User: The target is large ribosomal subunit protein bL25 from Enterobacterales: MLTIKANLRIYHKKGATRRLRKQNKCPAVIYNRGQEPSIPIILNQNDILHPEAVIQLYKNNVILLFIENQQPITVKVQELQYHPFKSKLIHIDFTRV

The starting design is a 73-residue minibinder: SEEGLNRFVLRLADEAEEVAEEARRRRVSREEMRNLRKFLRLFQGILKYMENEAVRERLKRAIEVHKRALDAQ

Structure prediction before any mutation:
């Protein structure tokens, strides 16, 4: 099972995700089941852009997220946006499973 | 999906191969060298998981092109 470290992000202003991409980070969101609010997070590009991670993200395998001081969360990829010229992931939408 | 994975890998290999072919014809920067090595390692690792023969053949070609570009530097 692929394990990825994540940080919580506070989404305050327009353009915040552009700054994250400049810092070799990938913004992501975890959508919960039902009416629970989504969880905005930050991933490191180095943790997600390697062979095993690429395979598991695109095959929609179950992934374990470690979010700071929280219990790990199991997720699947709902949507993935990739930048073909910069070899970076632009955004990931996860669904909690 | 496996189809989505195959399509993604083919696109990535095609684009990276074009970059590597251009790199063979000139001296590249340290950053470009790092990117060539990164793609080589990425493709070598991805190849181990791919079952589709056409995708595997494309990956093998991309790997060889990257090796040649690195050797030319």
């Amino acid at each position: 099972m692929l394990t990825i470290k994540a940080n919580l992000r506070i989404y305050h202003k327009k353009g915040a995700t552009r700054r994250l991409r400049k810092q070799n980070k990938c913004p992501a969101v975890i959508y919960n089941r039902g009416q629970e609010p989504s969880i905005p997070i930050i991933l490191n590009q180095n943790d997600i852009l390697h062979p095993e991670a690429v395979i598991q993200l695109y095959k929609n395998n179950v992934i374990l997220l470690f979010i700071e001081n929280q219990q790990p969360i199991t997720v699947k990829v709902q949507e993935l946006q990739y930048h073909p010229f910069k070899s970076k992931l632009i955004h990931i939408d996860f669904t909690r499973v | 999906s496996e189809e989505g994975l195959n399509r993604f890998v083919l696109r990535l290999a095609d684009e990276a191969e074009e970059v590597a072919e251009e790199a063979r014809r000139r001296r590249v920067s340290r950053e470009e060298m790092r990117n060539l090595r990164k793609f080589l390692r990425l493709f070598q690792g991805i190849l181990k998981y791919m079952e589709n023969e056409a995708v595997r053949e494309r990956l093998k070609r991309a790997i060889e092109v990257h090796k040649r570009a690195l050797d030319a530097q």

How does it sit on the target?

Expert: It has no reliable predicted placement, so its contacts cannot be assigned. All structures and outcomes here are computed predictions, untested by experiment. Each mutant is compared with the parent, meaning the best design so far.

User: Would Ile46Val, in the binder's second helix, make a stronger or a weaker candidate for binding?

Expert: Neither; it seems equivalent in the prediction, and Ile46 stays. Valine keeps the branched, nonpolar character with one carbon fewer, and the placement remains uncertain.

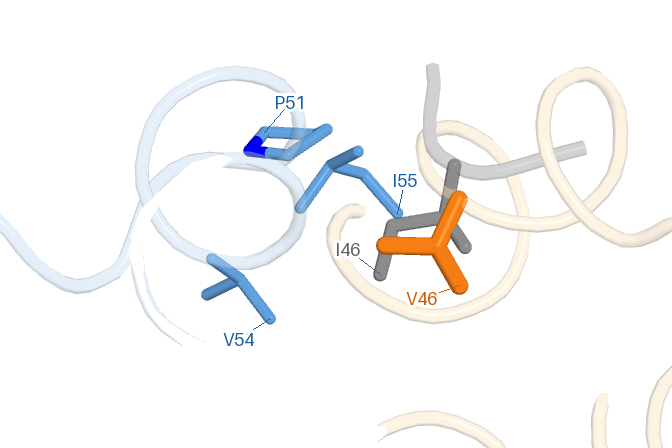
Ile46Val, with the old side chain gray, the new one orange, and target Pro51, Val54 and Ile55 blue. Here and below, any dashes link polar atoms that lie close in one sampled model; the discussion ignores those that don't recur across predictions.

User: Does Glu15Asp, in the first helix, favour binding or disfavour it?

Expert: Neither, as modelled. Shortening the side chain while keeping its negative charge leaves the binder without a clear site.

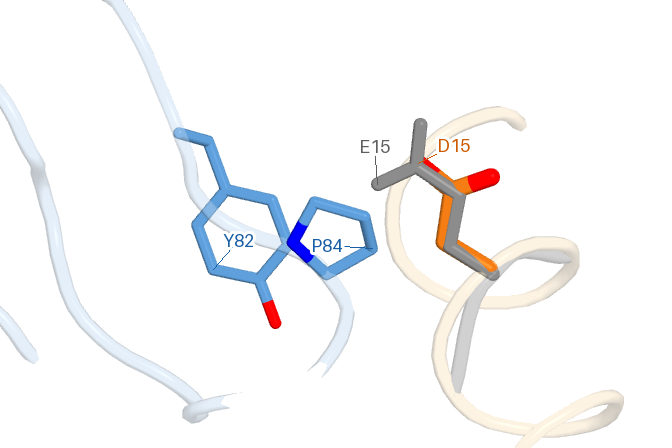
Glu15Asp with target Tyr82 and Pro84, the parent overlaid on the mutant's pose.

User: Relative to the parent, is the first-helix mutant Leu5Tyr a tighter or a looser binder?

Expert: Looser, by prediction. Tyrosine brings a bulky ring and a hydroxyl, but neither design has dependable contacts to explain the loss.

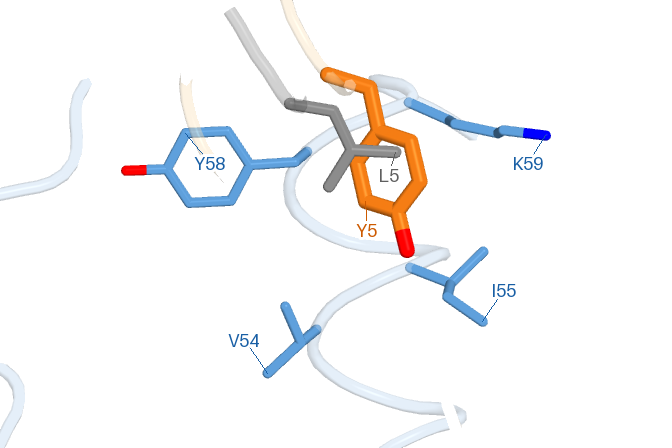
Leu5Tyr with target Val54, Ile55, Tyr58 and Lys59.

User: Tell me whether Arg11Val, also in the first helix, leaves binding better or worse.

Expert: Neither; predicted binding looks about equal. Trading a long, positive side chain for a short, nonpolar one does not settle the binder.

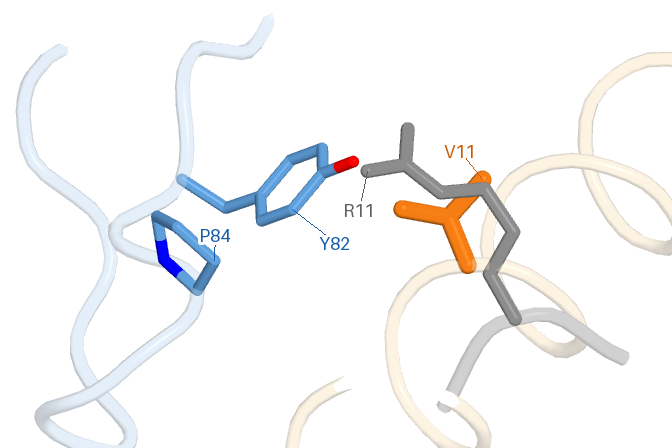
Arg11Val with target Tyr82 and Pro84.

User: Does Leu5Gln give the target a stronger partner than the parent?

Expert: No, a weaker one is expected, still without a clear placement. Both replacements for Leu5 add a polar group, so this position may prefer a purely aliphatic side chain.

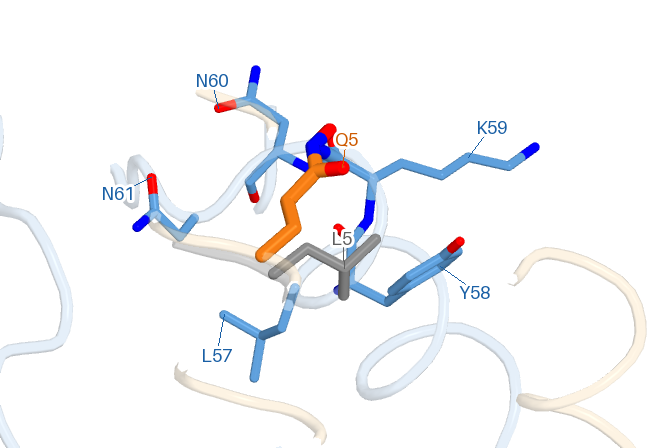
Leu5Gln with target Leu57 through Asn61, the parent overlaid on the mutant's pose.

User: Is binding worse or better with Phe39Tyr, in the second helix?

Expert: Neither; computed binding is essentially unchanged. The ring gains only a hydroxyl, and the pose stays unresolved.

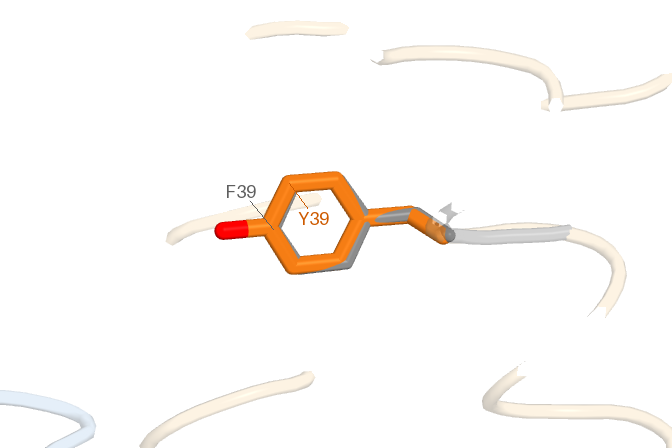
Phe39Tyr, the parent overlaid on the mutant's pose, with no target residue near enough to draw.

User: Would Ile46Phe make a stronger or a weaker candidate?

Expert: Neither; the prediction is about level. A larger side chain here anchors the binder no more than the smaller valine does, so the starting design is still the parent.

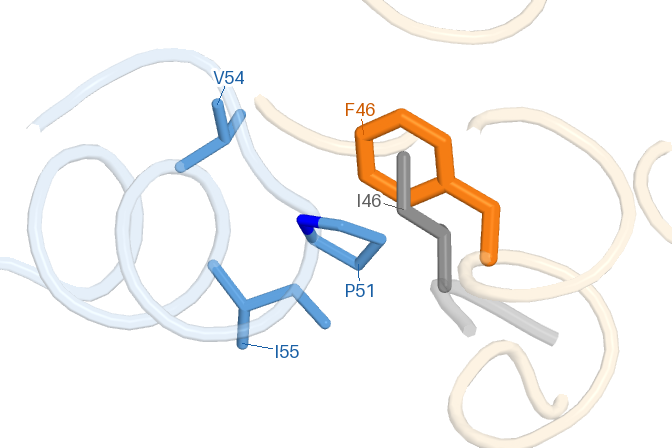
Ile46Phe with target Pro51, Val54 and Ile55.

User: Does Leu42Phe, in the second helix, favour binding or disfavour it?

Expert: Leu42 has no contacts that can be trusted. The change is predicted to favour binding, and this mutant becomes the parent. The binder now takes a definite position, with its Phe42 against target Pro51 and Val54. The broad ring probably covers this nonpolar helical patch more fully than leucine can.

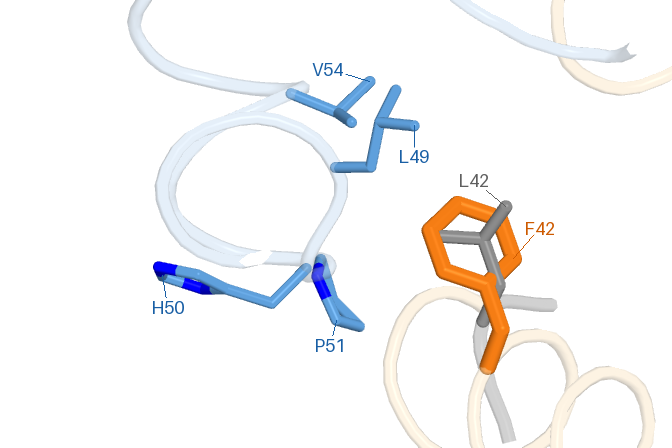
Leu42Phe with target Leu49, His50, Pro51 and Val54.

User: Relative to this parent, is Phe8Ser a tighter or a looser binder?

Expert: Phe8, in the binder's first helix, rests against target Val54, Tyr58 and Tyr82. The mutant is predicted to be far looser, and it loses its defined pose. Small, polar serine presumably cannot fill the space between that valine and the two aromatic rings.

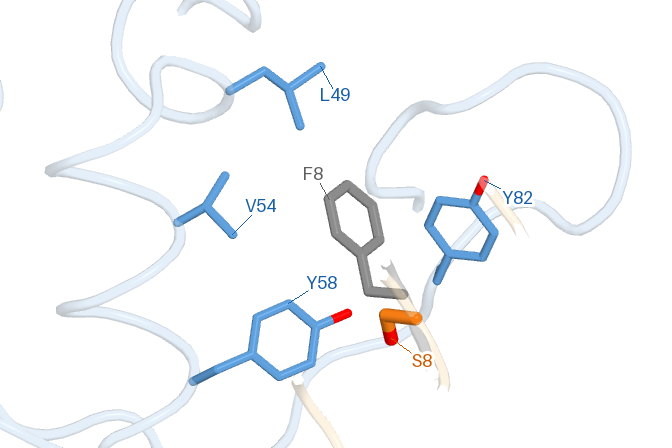
Phe8Ser overlaid on the parent's pose, with target Leu49, Val54, Tyr58 and Tyr82.

User: Tell me whether His66Leu leaves binding better or worse.

Expert: His66, in the binder's third helix, makes no consistent contact with the target. Modelled binding is better, so the parent now carries Leu42Phe/His66Leu. Leu66 has no regular partner on the target either, so contacts do not explain the gain. Leucine suits helices and might stabilise the binder's own fold.

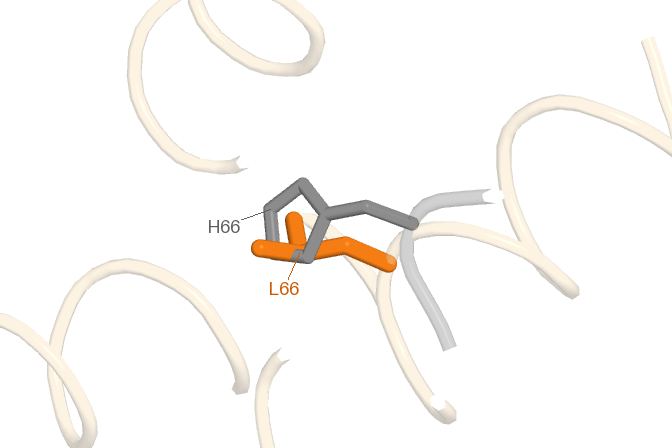
His66Leu, with no target residue close enough to show.

User: Does Gly4Leu give the target a stronger partner?

Expert: Gly4, early in the binder's first helix, only grazes target Tyr58. The prediction is a weaker partner. Leu4 does lie against Tyr58, so added contact is not necessarily a gain; the side chain may crowd the helix's approach.

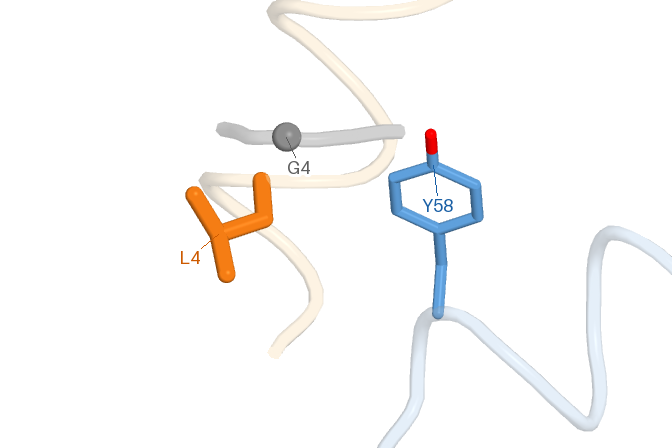
Gly4Leu with target Tyr58.

User: Is binding worse or better with Gly45Leu?

Expert: Gly45, in the binder's second helix, just brushes target Pro51. Predicted binding is worse. Leu45 presses on Pro51, but binder Leu12 loses target Ser87, and binder Ile46 loses target Val54. The extra bulk may act as a wedge, lifting other side chains off the surface.

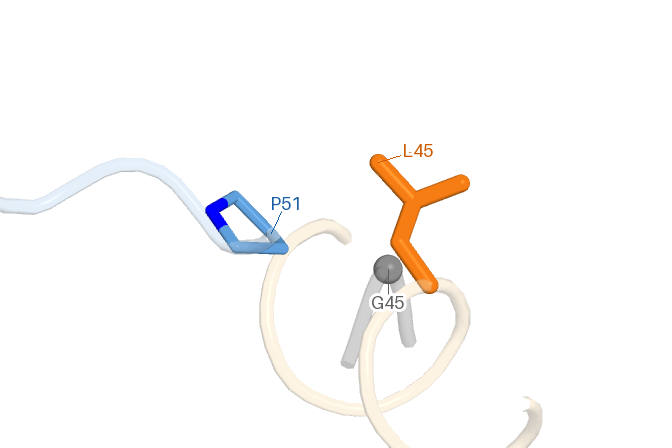
Gly45Leu with target Pro51.

User: Would Gly4Ile make a stronger or a weaker candidate?

Expert: The parent still has Gly4, with its glancing contact to target Tyr58. The mutant is weaker, as modelled. Ile4 meets that ring as leucine does, and a loss with both shapes suggests there is little room for bulk here.

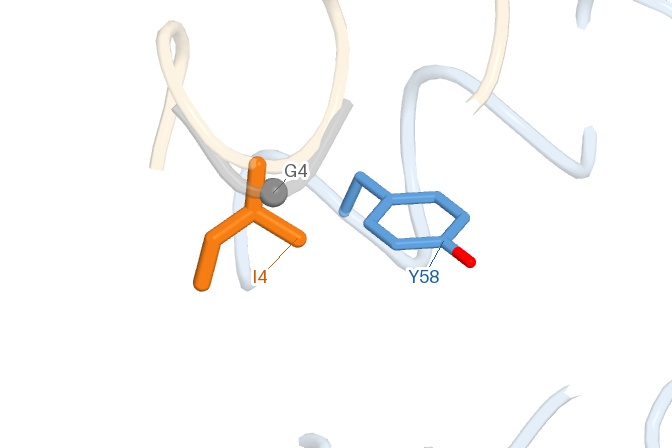
Gly4Ile with target Tyr58.

User: Does Phe8Val favour binding or disfavour it?

Expert: This again removes the binder's ring from among target Val54, Tyr58 and Tyr82. It is predicted to disfavour binding heavily, and no reliable placement remains. Since nonpolar valine fails as serine does, the site probably needs phenylalanine's size or flat shape as well as its hydrophobicity.

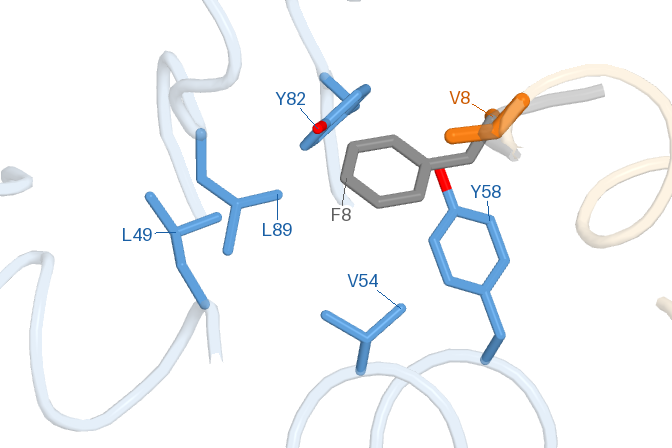
Phe8Val with target Leu49, Val54, Tyr58, Tyr82 and Leu89.

User: Relative to the parent, is Phe43Leu a tighter or a looser binder?

Expert: Phe43, in the binder's second helix, has no persistent contact with the target. The mutant is predicted to be far tighter and becomes the parent.

Leu43 makes no lasting contact either, but the binder shifts on the target. Its Phe8 exchanges target Tyr82 for Leu80, its Arg11 gains a salt bridge to target Glu79, and its Val19 reaches target Pro84, while its Leu12 leaves target Ser87. The effect is likely indirect: a smaller side chain may let the helices repack and present the first helix more favourably.

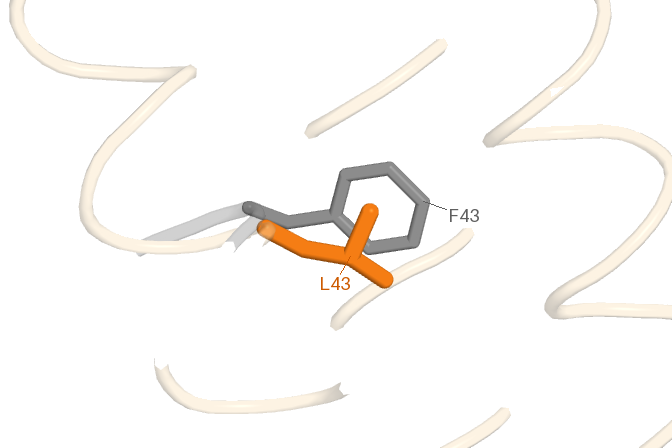
Phe43Leu, the earlier binder overlaid on the mutant's pose, with no target residue in drawing range.

User: Tell me whether Tyr49Arg leaves binding better or worse.

Expert: Tyr49, in the binder's second helix, leans on target Glu52 and Ile55. Computed binding looks about equal, so tyrosine stays. Arg49 keeps both contacts, adds target Pro51 and forms a salt bridge with Glu52, while binder Ile46 loses target Val54. The gains and the loss may cancel, and salt bridges exposed to water often add little.

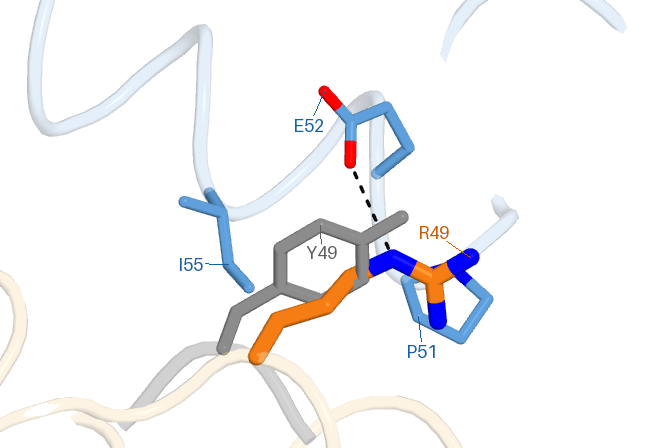
Tyr49Arg with target Pro51, Glu52 and Ile55.

User: Does Lys38Leu give the target a stronger partner?

Expert: Lys38, in the binder's second helix, lies against target Ser87. An equivalent partner is predicted, and lysine stays. Leu38 still touches Ser87, although binder Glu22 loses target Phe85. The contact at position 38 seems not to need a positive charge.

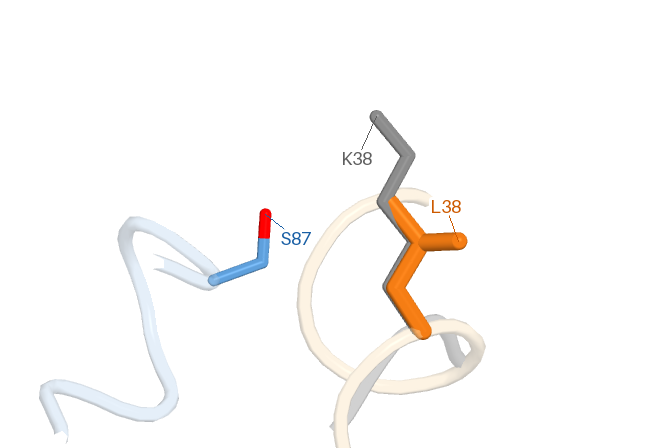
Lys38Leu with target Ser87.

User: Which design is best overall?

Expert: The one carrying Leu42Phe/Phe43Leu/His66Leu. It is predicted to bind far better than the starting design, with a confidently modelled interface.

Its sequence is: SEEGLNRFVLRLADEAEEVAEEARRRRVSREEMRNLRKFLRFLQGILKYMENEAVRERLKRAIEVLKRALDAQ

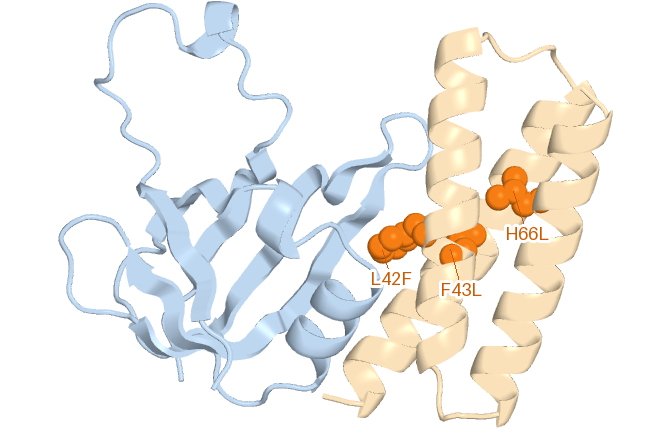
The final complex, with the target pale blue, the binder pale orange, and the side chains that differ from the start as orange spheres.

User: What does this target want from a binder?

Expert: The predictions favour a largely nonpolar face, built from two helices, that covers two neighbouring areas. One is the target's helical patch of Pro51, Val54, Ile55 and Tyr58, met by binder Leu5, Phe8, Phe42, Ile46 and Tyr49. Large aromatic side chains at positions 8 and 42 have the clearest support. Leucine is preferred at 5, while 49 accepts tyrosine or arginine.

The other is the target's strand and loop around Tyr82, Pro84 and Phe85, whose rings offer nonpolar surface to binder Leu12, Val19, Leu36 and Phe39. Polar contacts complete the interface: binder Asn35 hydrogen-bonds to target Ser87 and the backbone of Phe85, and binder Arg11 and Glu51 pair with target Glu79 and Lys59, respectively. These roles rest on the modelled structure alone. The neutral changes at binder positions 11, 15, 39 and 46 come before there is a settled pose, so they may not be tolerated in this interface.

Away from direct contact, the predictions favour leucine at binder positions 43 and 66, possibly through the binder's own packing. They disfavour shrinking Phe8, putting tyrosine or glutamine in place of Leu5, and replacing Gly4 or Gly45 with bulky aliphatic side chains, even though those touch more of the target locally.